A cysteine sat in a loop at one edge of the binding site on this target, a protein of the ubiquitin-conjugating enzyme family from Entamoeba. The site continued across a neighbouring loop and onto a helix.

Target sequence: MTKRITGEFAKLQKNKEGWFTVGTYSDDIYQWKVIINGPENSPYEGGKFEVKITLPKEYPHKPPMLVVMTKVYSPIVNPEDHTICHPILQTDNKPGNWAPTSSVYEVLVAFRSMLGSLSTDHVSDTEVAQVLAERPEEFKKTAREWTKLYAK

Starting design, a 65-residue minibinder: QYIYEGRRDGRRYRNVFFRDEERNDYEVRLFEPNGRRYLRVRSFHPERLYRFFLRLARRYRLYPR

Co-folded model of the target and the binder:
Amino acid sequence: MTKRITGEFAKLQKNKEGWFTVGTYSDDIYQWKVIINGPENSPYEGGKFEVKITLPKEYPHKPPMLVVMTKVYSPIVNPEDHTICHPILQTDNKPGNWAPTSSVYEVLVAFRSMLGSLSTDHVSDTEVAQVLAERPEEFKKTAREWTKLYAK
Amino acid sequence: QYIYEGRRDGRRYRNVFFRDEERNDYEVRLFEPNGRRYLRVRSFHPERLYRFFLRLARRYRLYPR
């Protein structure tokens, strides 16, 4: 349990991909502070997005919780609790769901990809999703404005 | 499954809300059966998505089938 978590944390801290950094909140290895660069060729490009990863005591048998701490204009972020709904975070034993072999790295990849996809799959904010679906240029303008304002 | 329909400028529009059992999520789809107009939104949140389905039906003046 703790060995798995500290091993994953150390691996990500020395990861050289350059699109994220990993630390902790309050020196708690169960609460990760991850700064993720916005996807290139998206309205989030140039932004830095803080996510809080909370690891349950049952990890890795249960998925982590991901909360988006940075204010972001996106259909994937729940407007009330700032969580996301990606298949990797579900436990229904469907393809692409969480499995004990899954990792926090894969969750971060999924989040960044989902954010940049500009898709109306797995939506948590239907008001924003409607803007994206009906007025995509208006969506992109607002998303860029919020990235500039809040994701520095 | 819910289906609402209506006509605009001689064209039929259909708004559908359903559970996708393969994906274990929910979908709202607005489309013209004989055309290419298409809006699709999926979510794991059935209540939030259902409210969106109703809001969409009101905007396009669609009614229960």

Every structure and binding outcome here came from computation, not experiment.

At the start, the binder's fourth strand ran along the target loop from Thr120 to Val123, held by backbone hydrogen bonds. The binder loop that followed reached the target's Cys85, and the binder's helix lay against the target helix bearing Thr126, Gln130 and Glu134.

The first design carried V41Q, which diminished predicted binding. Val41, on the binder's fourth strand, had packed against the target's Val123 and Ala129, whereas the glutamine variant could not be placed reliably. A polar amide probably suited this nonpolar patch poorly.

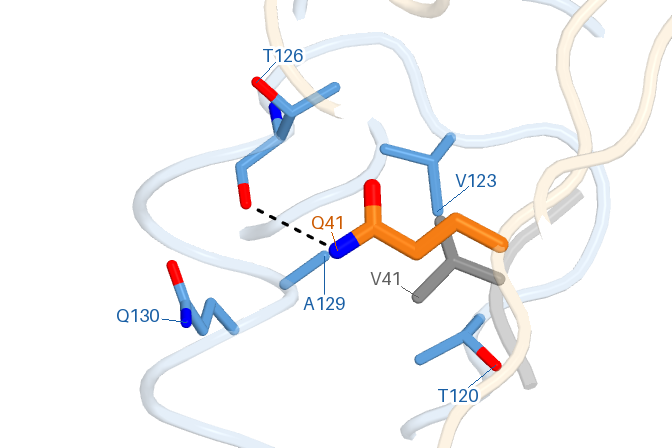
V41Q near the target's Val123 and Ala129, with the old side chain gray, the new one orange and target residues blue. Dashes in these pictures mark polar contacts in a single prediction; the text counts only contacts that most of the models share.

The N24M/S43L design was a weaker predicted binder than the start, and its position was uncertain. On the binder's third and fourth strands, Asn24 had hydrogen-bonded to the target's Asp92, and Ser43 to the backbone of the target's Val123. Neither replacement side chain could make those bonds, though either change might have been responsible.

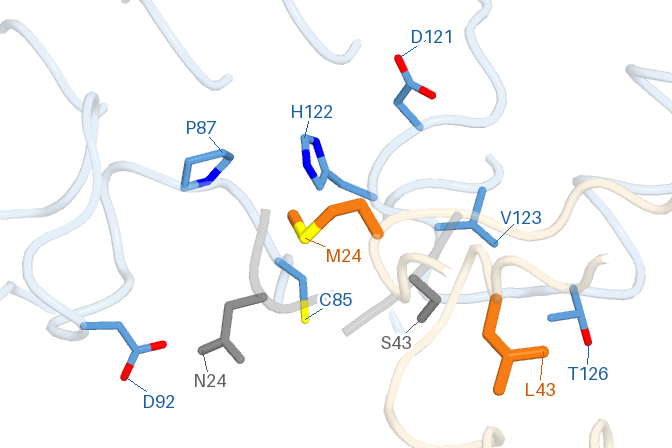
N24M/S43L laid onto the earlier design's pose, with target residues including Asp92 and Val123.

E22L weakened the modelled association, leaving no dependable binding geometry. Glu22, in a binder loop, had only grazed the target's Lys94, so the contacts offered little explanation.

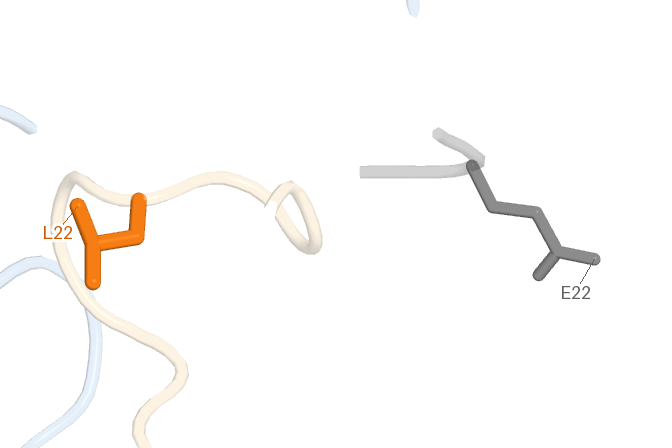
E22L laid onto the earlier design's pose, with no target residue near enough to draw.

With R48M, predicted binding got far better. Arg48, in the binder's helix, had packed on the target's Pro79 and formed a salt bridge with Glu80. Methionine lay instead against the target's Val123, Ser124 and Thr126. Its flexible, nonpolar chain apparently gained more by packing beside the paired strand than was lost with the salt bridge. This became the best design so far.

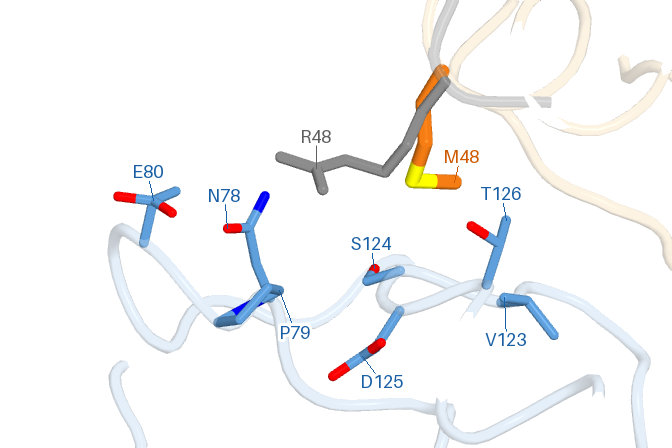
R48M with target residues including Pro79, Glu80, Val123, Ser124 and Thr126.

R42F greatly diminished predicted binding. Arg42, on the binder's fourth strand, had paired its backbone with the target's Thr120, His122 and Val123 while resting against Asp121. The phenylalanine variant found no convincing placement, perhaps because a rigid ring fitted badly beside that aspartate.

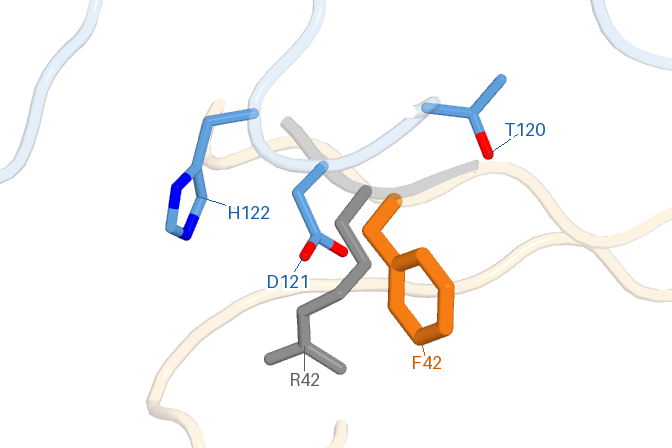
R42F beside the target's Thr120, Asp121 and His122.

The R59H design was predicted to bind about as well as the best design so far. Arg59, in the binder's helix, had formed a salt bridge with the target's Glu134 but also sat near the like-charged Arg135. Histidine made no lasting contact, and the binder's Leu39 left the target's Ala133. Lost attraction and relieved repulsion may have offset each other. Arg59 stayed.

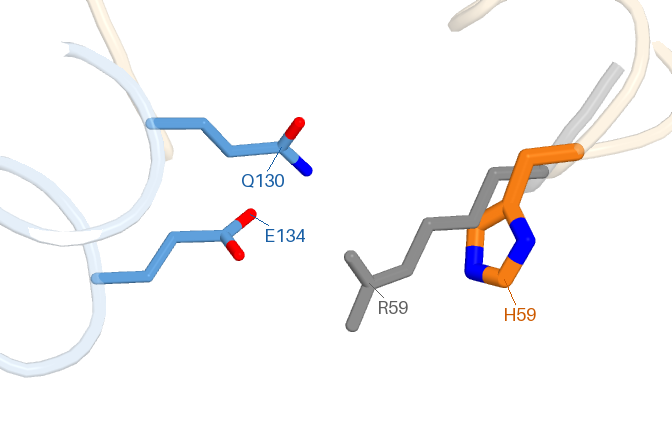
R59H near the target's Gln130 and Glu134.

V41F/F44Y strengthened the modelled association. Where the binder's Val41 had touched the target's Val123 and Ala129, phenylalanine spanned Thr120, Ala129, Gln130 and Ala133. In the binder's loop, Tyr44 kept the old ring's contacts with the target's Cys85 and Gln90 but lost Pro87 and His122. The binder's Arg42 also gained a salt bridge to the target's Asp121, while its Leu39 left Glu134. Broader packing at position 41 was a plausible cause, but neither change was tested alone. Both joined Met48 in the best design so far.

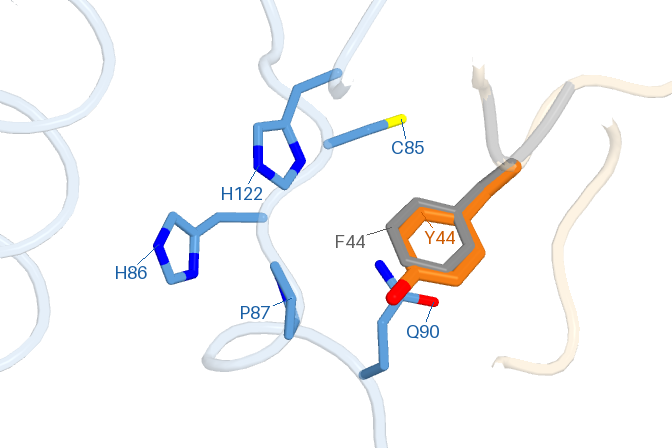
F44Y, from V41F/F44Y, with the target's Cys85, His86, Pro87, Gln90 and His122.

With M48Y, predicted binding got far worse. Tyrosine hydrogen-bonded to the target's Glu80 and kept Ser124, but gave up methionine's packing on Val123 and Thr126. The binder's Phe41 also lost the target's Gln130. As with the original arginine, reaching Glu80 seemed a poor substitute for that packing.

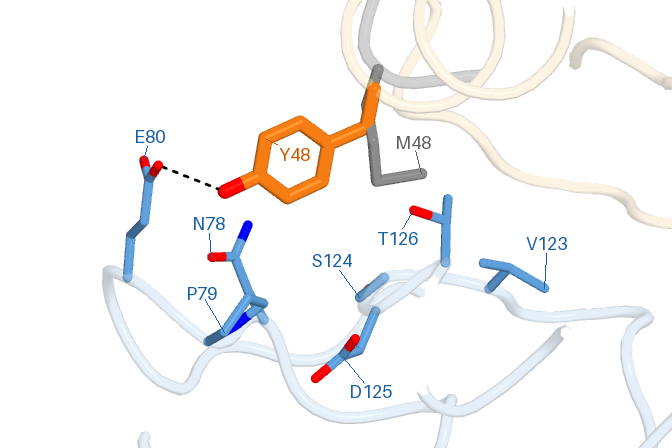
M48Y with target residues including Glu80, Val123, Ser124 and Thr126.

N15A left predicted binding essentially unaffected and was not kept. This position on the binder's second strand made no persistent contact with the target as either residue.

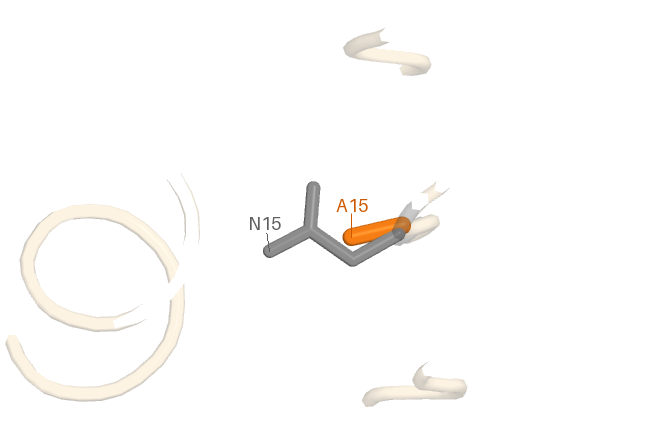
N15A, with no target residue within drawing range.

The R42N/R55N design was a far weaker predicted binder. The binder's Asn42 still paired with the target loop, now at His122 and Val123, but lacked arginine's backbone bond to Thr120 and salt bridge to Asp121. In the binder's helix, Asn55 lost arginine's hydrogen bond to the target's Thr126. The binder's Tyr44 regained the target's His122, while its Ser43 stopped packing on Val123. The damage could not be assigned to one change.

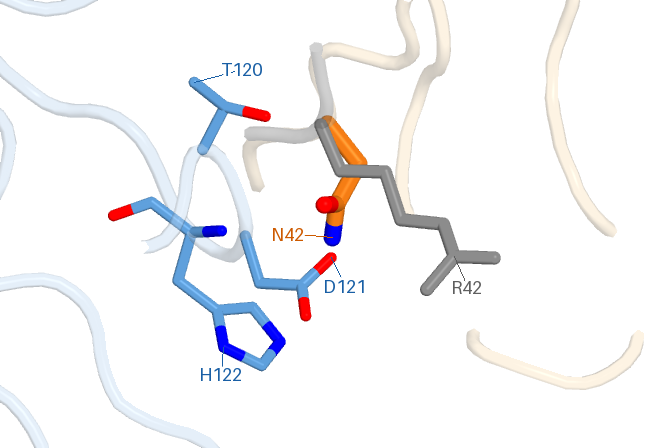
R42N, from R42N/R55N, beside the target's Thr120, Asp121 and His122.

R59N did not appreciably alter the modelled association and was not carried forward. Asparagine lost the salt bridge to the target's Glu134 and made no stable contact in its place, suggesting that the bridge contributed little overall.

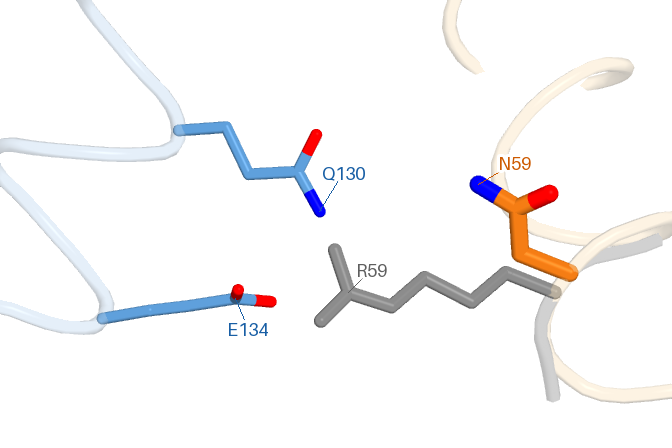
R59N near the target's Gln130 and Glu134.

When R59H was made again, now alongside Phe41 and Tyr44, predicted binding got far worse. Histidine packed on the target's Glu134 in place of the salt bridge, and the binder shifted. Its Asn24 lost the target's Asp92, its Leu39 lost Ala133, and its Arg40 traded a backbone bond with Thr120 for one with Ser119. New bonds, including the binder's Asp25 to the target's His122, did not compensate. Since asparagine had been tolerated, the shift seemed a likelier cause than the missing bridge. The same change could thus fare differently in different backgrounds.

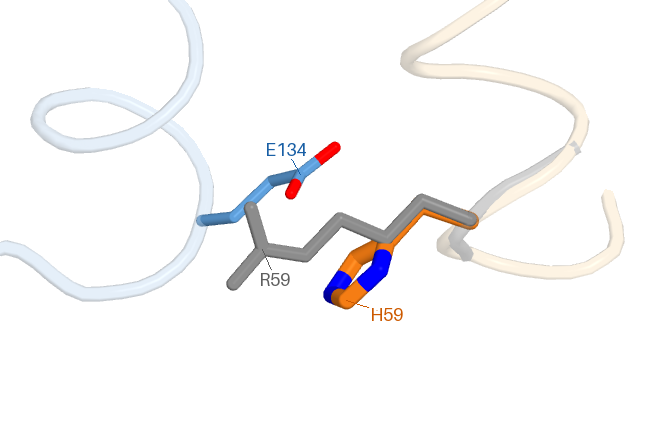
R59H near the target's Glu134, with the old binder laid onto the new pose.

R42Y sharply diminished predicted binding. Arginine's backbone pairing and salt bridge to the target's Asp121 gave way to an unresolved placement. Tyrosine thus echoed phenylalanine, suggesting that rings were unwelcome here.

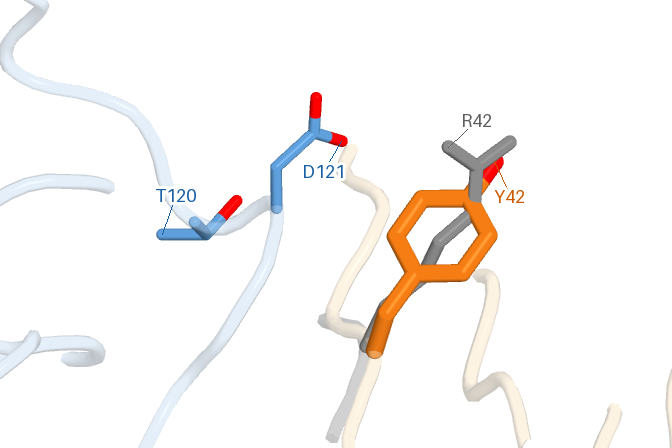
R42Y beside the target's Thr120 and Asp121.

The R42E design was a weaker predicted binder. Glutamate kept the backbone pairing and added hydrogen bonds to the target's His122, but put a negative charge beside Asp121. Replacing attraction with repulsion probably outweighed the new bonds.

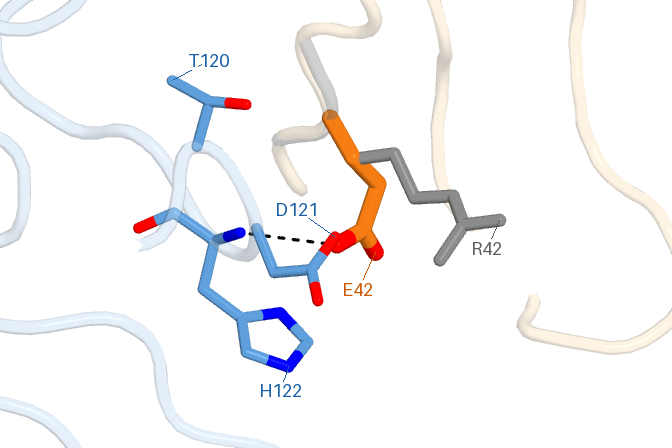
R42E beside the target's Thr120, Asp121 and His122.

R42L weakened the modelled association. Leucine preserved the backbone bonds and the packing on the target's Asp121, but could form no salt bridge, and the binder's Arg40 lost its own bridge to that aspartate. Backbone pairing alone was apparently not enough to match arginine.

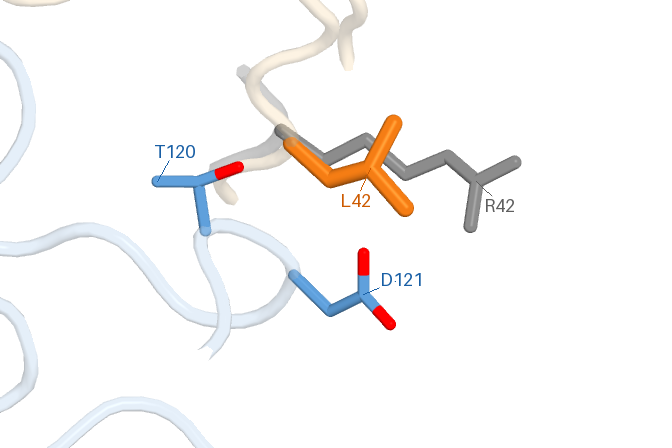
R42L beside the target's Thr120 and Asp121.

With R59E, predicted binding got better, and the change was kept. The binder's Glu59 gave up the salt bridge to the target's Glu134 and hydrogen-bonded to Gln130 instead. Neither histidine nor asparagine had made that bond, so gaining it probably mattered more than removing arginine.

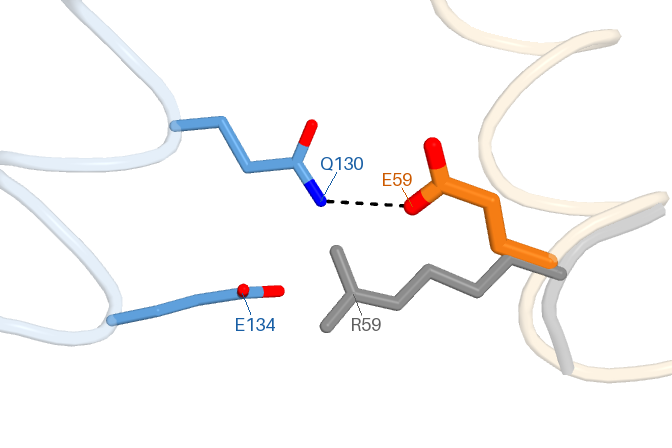
R59E near the target's Gln130 and Glu134.

The best design overall was therefore V41F/F44Y/R48M/R59E, predicted to bind far better than the start, with a confidently modelled interface.

Final sequence: QYIYEGRRDGRRYRNVFFRDEERNDYEVRLFEPNGRRYLRFRSYHPEMLYRFFLRLAREYRLYPR

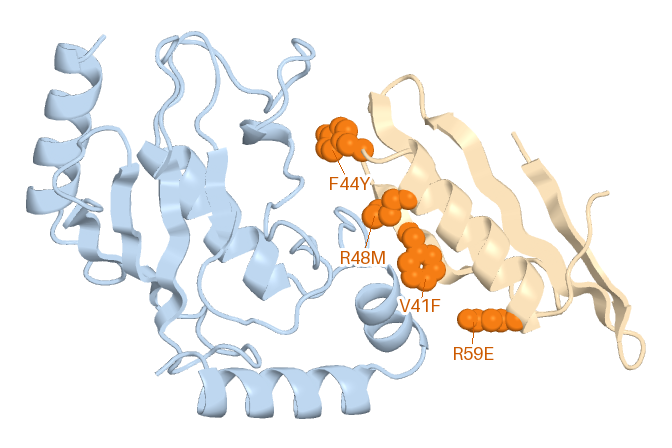
The final complex, with the target pale blue, the binder pale orange and the changed side chains as orange spheres.

The predictions favored a binder strand paired with the target's Thr120 to Val123 loop, with arginines at binder positions 40 and 42 meeting Asp121. Arg42 outperformed every replacement tried. Beside that strand, they favored nonpolar packing: flexible Met48 on the target's Val123, Ser124 and Thr126, and Phe41 across Val123, Ala129 and Ala133. The latter was tested only together with Tyr44, which finally covered the target's Cys85, Pro87 and Gln90.

At the margins, the favored design used hydrogen bonds, from the binder's Asn24 to the target's Asp92, Ser43 to the Val123 backbone, Arg55 to Thr126 and Gln130, and Glu59 to Gln130. The binder choices to avoid, by these predictions, were glutamine at 41, rings, leucine or negative charge at 42, arginine or tyrosine at 48, leucine at 22, the N24M/S43L and R42N/R55N pairs, and histidine at 59 once Phe41 and Tyr44 were present.